# Side-chain swaps in a nanobody designed against a PTS EIIA domain

The target is a PTS EIIA type-2 domain-containing protein from Lacticaseibacillus. None of these nanobodies was made or assayed, so all structures and outcomes are computed.

Target sequence: MLATYTNLNAISTNQDYSTASTALHAAGTLLERGGFSNPAYTDAILDNYQHNGAYFVIAPGIALPHARPIGVLKSGISILTLKTPLDFGNTANGPADLIVALAATGNNDHLALLSQLVTTLSDRWRYQQLVAAESAAALYQLLE

Starting nanobody: EVQLVESGGGLVQAGGSLRLSCVASGIGANLEMAAWYRQPPGNERDWVATIIGDFINYADSVKGRFTVSRDNAKNTLYLQMNSLEPEDTATYYCWDLLRFIWGQGTLVTVSS

Structure prediction before any mutation:
Amino acid sequence: MLATYTNLNAISTNQDYSTASTALHAAGTLLERGGFSNPAYTDAILDNYQHNGAYFVIAPGIALPHARPIGVLKSGISILTLKTPLDFGNTANGPADLIVALAATGNNDHLALLSQLVTTLSDRWRYQQLVAAESAAALYQLLE
Amino acid sequence: EVQLVESGGGLVQAGGSLRLSCVASGIGANLEMAAWYRQPPGNERDWVATIIGDFINYADSVKGRFTVSRDNAKNTLYLQMNSLEPEDTATYYCWDLLRFIWGQGTLVTVSS
């Protein structure tokens, strides 16, 4: 269950950002507030975007930002939903309004997290429910 | 201690095909989150394809011509490249997205 890999402090709904970098910074800061990482990981996410581009837009509407595991304290995710889908520069999949930042420590529990993430995010009905959630509490209950 | 080794590069005429391999070795090696990038001569590195679990995504320039696959039993990532064009000439790199480890690359040259 994805709920075991996040918490209310790491979830923010119905936000707007003017640039990809500000949205990524927000997603990284949510990981920090959730206790999964420190600010070095947020910097690493932004550096990764600048150097390697938007490969992390994995499906229409969905971005999975991550970085090398510097500043990761424990494995988990932050979840950020946007009122207006944001262009990260992935022309194949287009803009995203569900931003799931991944922090992974590199031990075996990250495989379970990744498996549950893929299962949840590949379901277009689940994607629609997540982006429609009106609060962090409502979104969190969808992950239970 | 995880290492990635690409192979399968070479010289091929336009319209031809090549299959690249990337073998991951070392304790804890896996390719559940992996990508192919390429660096054309004298240019910056470009994204080619990503595989994350069952999500597979391609750059527009290769979609329909390139196919990524993975054999978890062999810890091997493949890139099947069909209908090759001179613009596909590059050193191709395998990238472990969780550990941020790059392979050394394999050169693909597509002649007209």

Residues are numbered sequentially along each chain, not by an antibody scheme. In the starting design, the binder's CDR3 sets Phe100 against target Asn48, His66, Ala67 and Arg68, with Trp95 and Leu97 on target Tyr55 and Leu98 on target His110. In CDR2, Phe55 lies against target Ile58, Ala59, Val118, Leu121 and Ser122. CDR1 and the framework add further contacts. Each variant is built on, and compared with, the best design so far.

1. F55W, in CDR2, is predicted to be deleterious. The larger ring hydrogen-bonds to target Ser122 and retains most of the old packing, but leaves target Ala59. The new bond apparently does not pay for the altered fit.

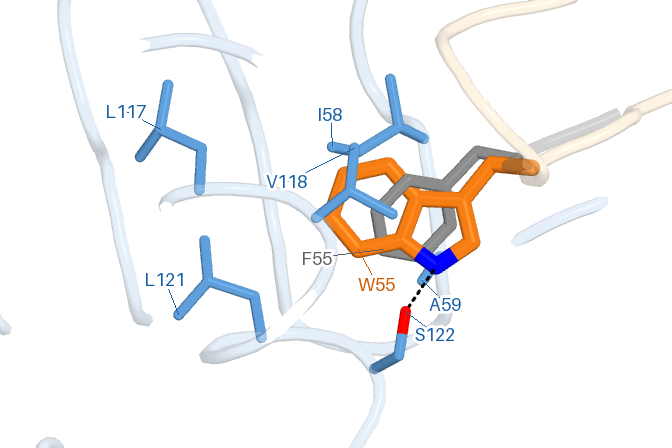
F55W near target Ile58, Ala59, Val118 and Ser122, with the old side chain gray, the new one orange and target residues blue. Dashes in these pictures mark polar contacts in a single prediction; the description keeps to bonds found in a majority of the models.

2. With M33A, G53N and F55W together, computed binding goes up. The pose shifts. In CDR1, Ala33 gives up methionine's packing on target His66, Leu102 and Leu114 and only grazes Leu111. In CDR2, Asn53 packs on target Leu111 and hydrogen-bonds to Ser115, where glycine offered almost nothing, while Trp55 bonds to Ser122. Binder Glu32 reaches target Leu111, and framework Trp47 moves from target Tyr55 to Ala92 and Asn93. No swap can be credited individually, though F55W evidently depends on its context. All three are carried forward.

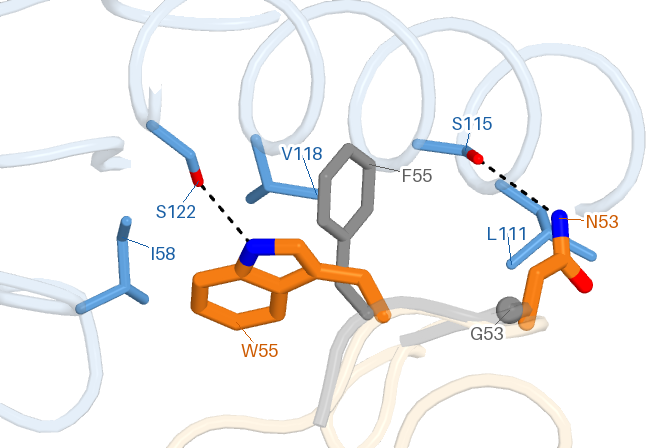
F55W and G53N near target Ile58, Leu111, Ser115, Val118 and Ser122, with the old binder laid onto the new pose.

3. F100H, in CDR3, makes the nanobody less likely to bind, by the model. Histidine hydrogen-bonds to target Asn48 and still lies against Tyr55, His66 and Ala67, but loses Arg68. This site seems to prefer the broader, nonpolar face of phenylalanine.

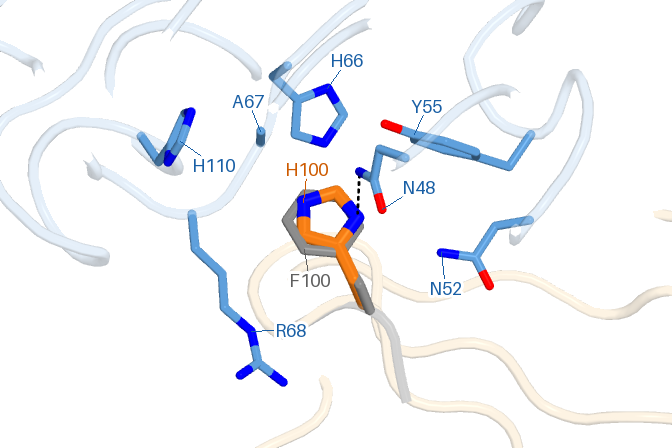
F100H among target Asn48, Tyr55, His66, Ala67 and Arg68.

4. N53K is predicted to be neutral. Lysine loses the hydrogen bond to target Ser115 but packs against both that residue and Leu111, which suggests that contact with this helix can stand in for the bond. Asn53 stays.

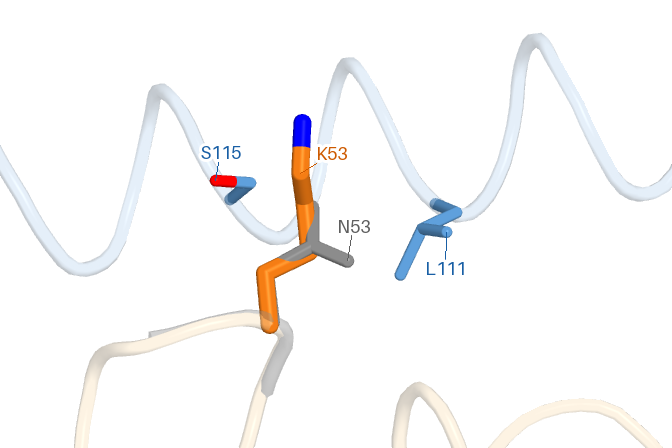
N53K beside target Leu111 and Ser115.

5. Combining N53D, L97A and L98I lowers computed binding. Asp53 keeps the bond to target Ser115 but no longer packs on Leu111. In CDR3, Ala97 preserves a backbone hydrogen bond to target His66, and Ile98 adds target Asn107 to its contacts with His110 and Leu111. Lost packing at position 53 is a plausible cost, but the swaps cannot be separated.

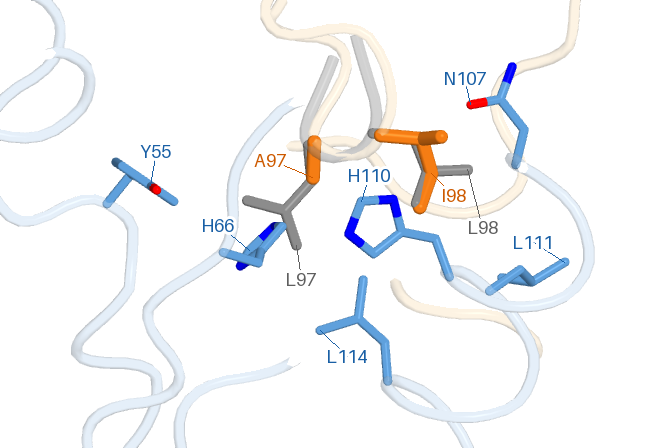
L97A and L98I near target His66, Asn107, His110 and Leu111.

6. E32I, in CDR1, is predicted to be strongly deleterious. Isoleucine packs on target Leu111 as glutamate did, so its own contact does not explain the result. Nearby, binder Ile52 leaves target Ser115 and binder Asn53 leaves Leu111, while CDR3 contacts rearrange. The branched side chain may disturb how CDR2 sits on the helix.

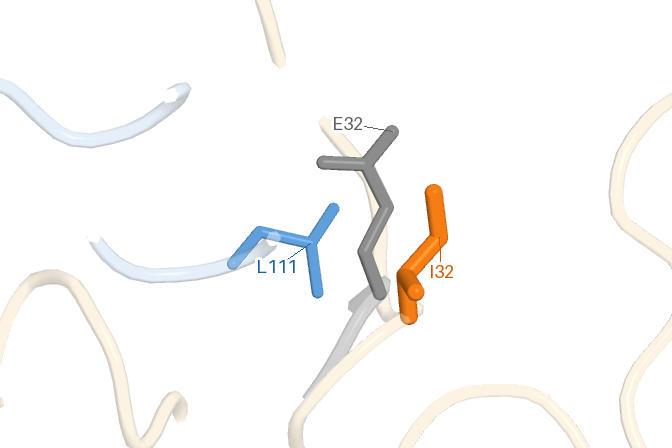
E32I beside target Leu111.

7. With I52S, R99K and I101V, computed binding goes down sharply. The model cannot place this variant reliably, so its contacts are unknown. Previously, binder Ile52 packed on target Leu114, Ser115 and Val118, Arg99 bonded through its backbone to target Arg68, and Ile101 only brushed that arginine. Putting a small polar serine on a largely nonpolar patch is the likeliest culprit, though it is not tested alone.

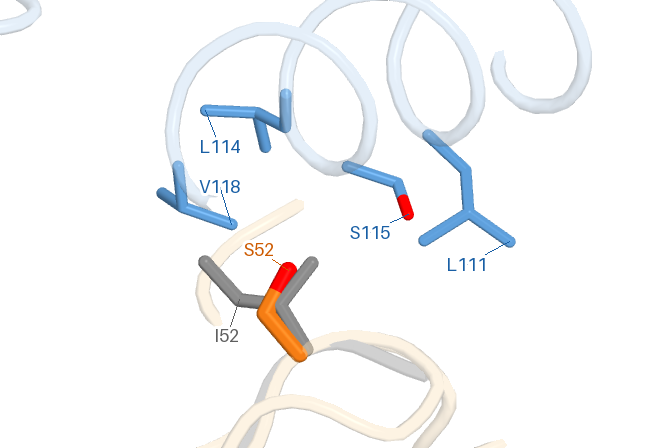
I52S near target Leu114, Ser115 and Val118, with the variant laid onto the earlier design's pose.

8. N53S, N57H and I101M together leave the nanobody far less likely to bind, by the model. Again no dependable pose emerges. The swaps replace binder Asn53, which sat on target Leu111 and Ser115, Asn57, which bonded to the backbone of target Ile58, and the peripheral Ile101. Disturbing both CDR2 asparagines may unseat that loop.

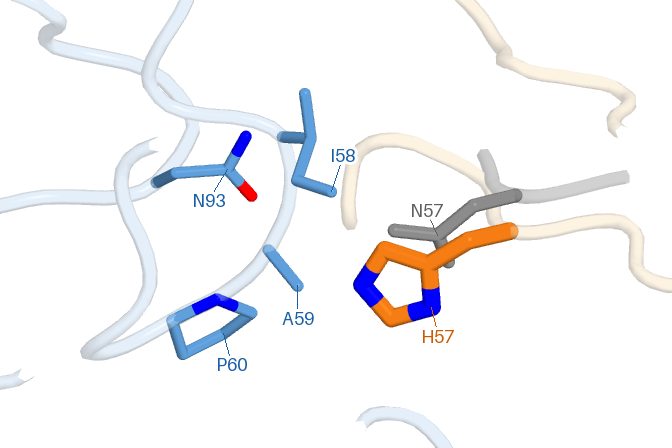
N57H near target Ile58, Ala59, Pro60 and Asn93.

9. The set E32P, R99S and I101L is predicted to be deleterious. Pro32 still packs on target Leu111, Ser99 keeps the backbone bond to target Arg68, and Leu101 loses an already marginal contact with it. These small differences do not explain the decline.

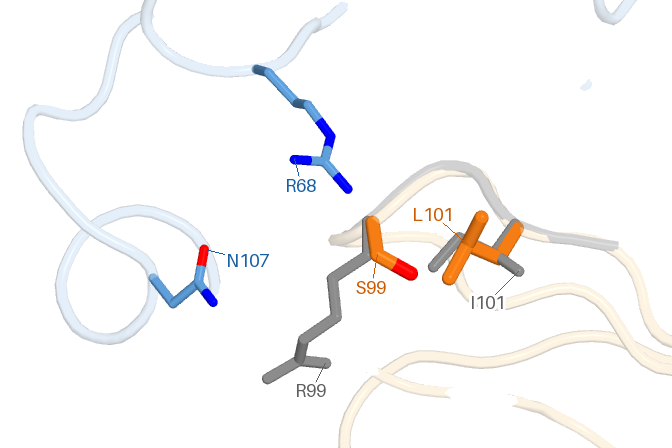
R99S and I101L near target Arg68 and Asn107.

10. With N57L, L97K and F100L, computed binding falls steeply. Leu57 packs on target Ala59, but its side chain cannot replace asparagine's bond to the Ile58 backbone. Lys97 gains a bond to the backbone of target Tyr55. Leu100 retains only target Ala67 from phenylalanine's broad site. The losses at positions 57 and 100 could both contribute.

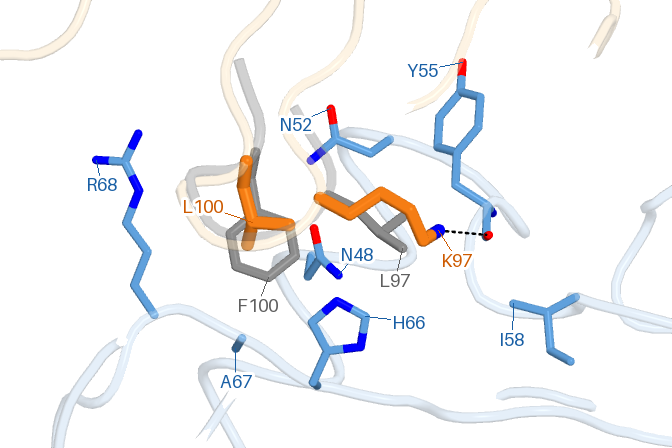
F100L and L97K near target Asn48, Tyr55, His66, Ala67 and Arg68.

11. R99D, in CDR3, is predicted to be beneficial. Aspartate keeps the backbone bond to target Arg68 and adds a hydrogen bond to target Asn107. Replacing a positive charge with a negative one beside an arginine probably helps too, although no salt bridge appears here. The swap joins the best design so far.

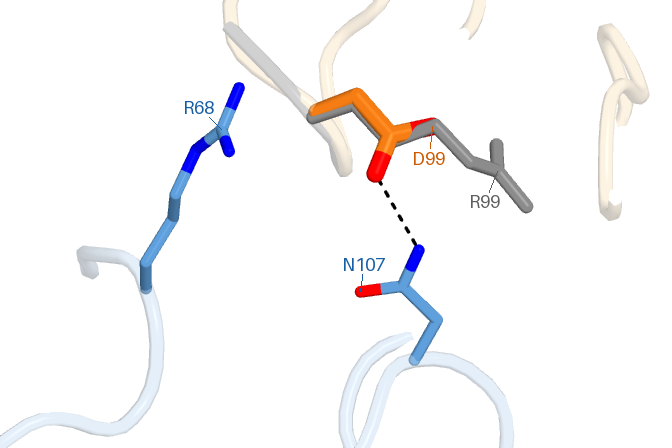
R99D beside target Arg68 and Asn107.

12. E32I, A59F and F100P together make binding much less likely, by the model. Binder Phe59 packs on target Ala92, which alanine scarcely reached, and Asp99 forms a salt bridge with target Arg68. However, Pro100 only skims the site that phenylalanine filled. Ile32 stays on target Leu111, but CDR2 again loses contacts with Leu111 and Ser115, echoing E32I alone.

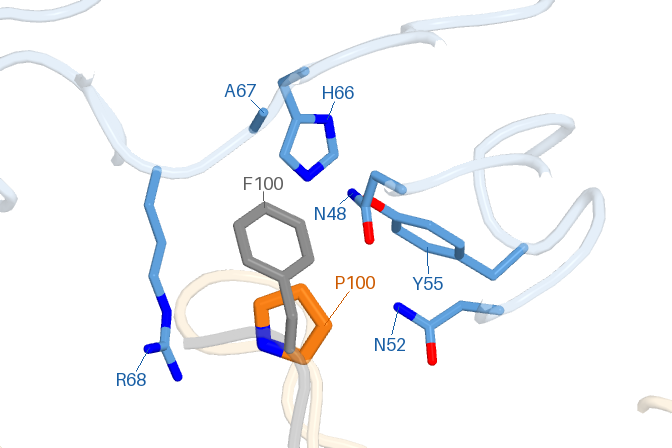
F100P among target Asn48, Asn52, Tyr55, His66 and Arg68.

13. E32D leaves computed binding essentially unchanged. The shorter acid still packs on target Leu111, and binder Leu97 picks up packing on target His66. Beside the isoleucine result, this suggests that position 32 suits an acidic side chain of either length. Glu32 is retained.

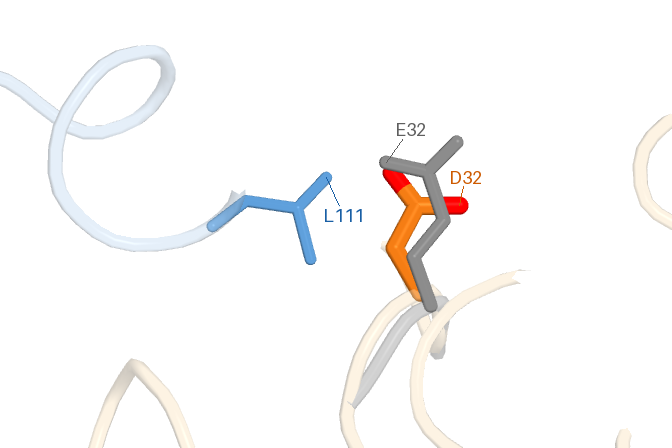
E32D beside target Leu111.

14. F100G is predicted to be severely deleterious. Glycine abandons the packing on target Asn48, Tyr55, His66 and Ala67 and hardly reaches Arg68. Elsewhere, binder Trp47 returns to target Tyr55 and binder Asn53 leaves Leu111. As a single swap, this shows the importance of the ring, which seems to steady the whole pose.

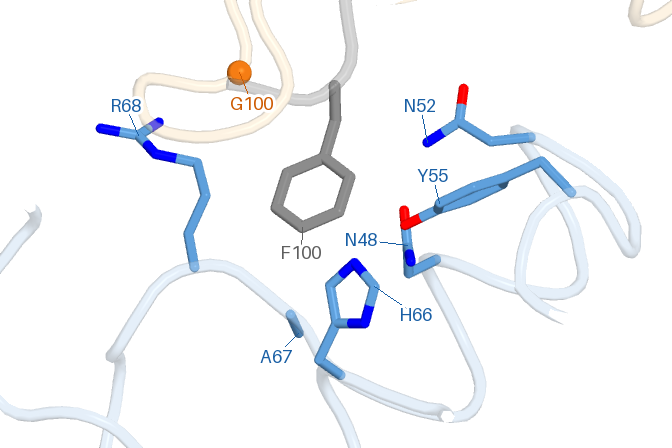
F100G near target Asn48, Tyr55, His66, Ala67 and Arg68.

15. N30S, in CDR1, is neutral in the prediction. Neither side chain makes lasting contact with the target, so little is there to gain or lose. Asn30 remains.

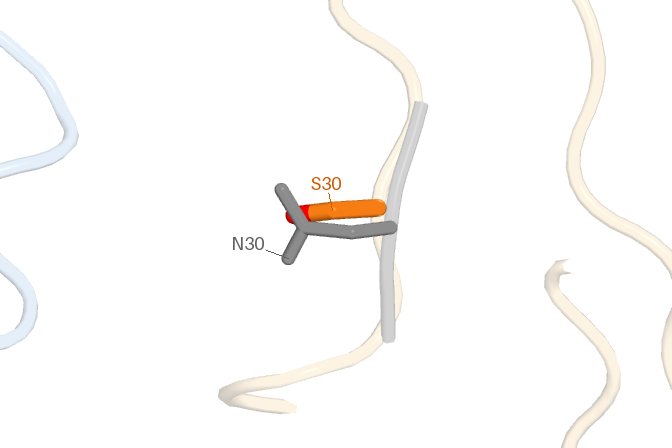
N30S, with no target residue close enough to be drawn.

16. L97F raises computed binding. Phenylalanine keeps the backbone bond to target His66 and adds packing on target Tyr55 and Ile58, an aromatic and aliphatic surface that suits a flat, nonpolar ring. Binder Asp46 also gains a bond to the backbone of target Ala92, and Phe100 reaches target His110. The swap is kept.

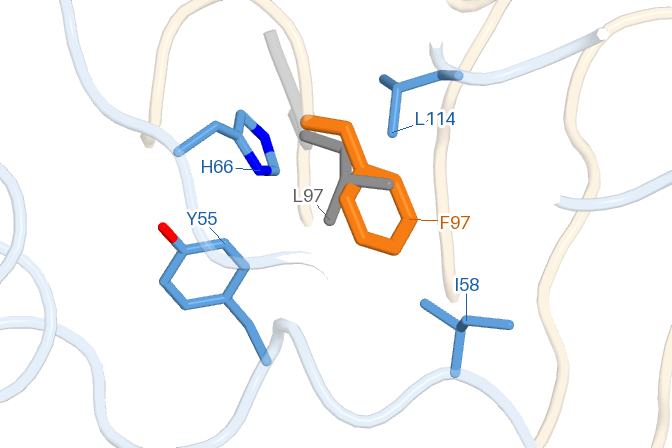
L97F near target Tyr55, Ile58, His66 and Leu114.

The best design overall carries M33A, G53N, F55W, L97F and R99D. It is predicted to be far more likely to bind than the starting design, and its interface is modelled with confidence.

Final nanobody: EVQLVESGGGLVQAGGSLRLSCVASGIGANLEAAAWYRQPPGNERDWVATIINDWINYADSVKGRFTVSRDNAKNTLYLQMNSLEPEDTATYYCWDFLDFIWGQGTLVTVSS

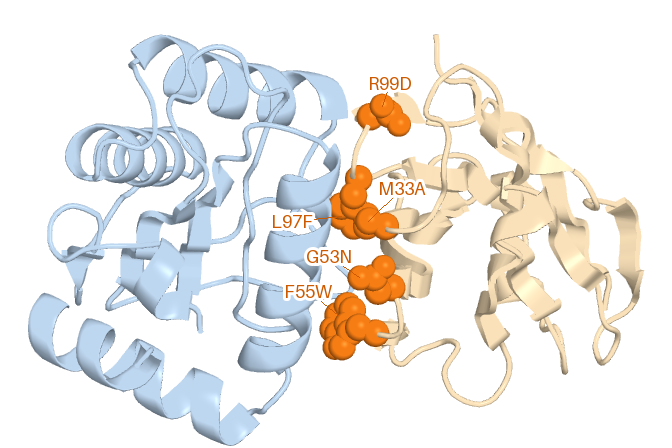
The final complex, with the target pale blue, the binder pale orange and side chains that differ from the start as orange spheres.

The predictions favor aromatic CDR3 side chains around target Tyr55 and His66. Phe100 is the clearest anchor, and Phe97 extends the packing to target Ile58. At position 99, near target Arg68 and Asn107, they prefer aspartate to arginine.

Along the target helix from Leu111 to Ser122, they favor a binder side chain at position 53 that packs on Leu111, whether asparagine or lysine, and an acidic residue at 32. Trp55 fares well only in company with Ala33 and Asn53. Nonpolar Ile52 and hydrogen-bonding Asn57 look worth keeping, although each is changed only alongside other swaps.

The predictions argue against a smaller or more polar residue at binder position 100, against isoleucine at 32, and against trading broad packing for an extra hydrogen bond.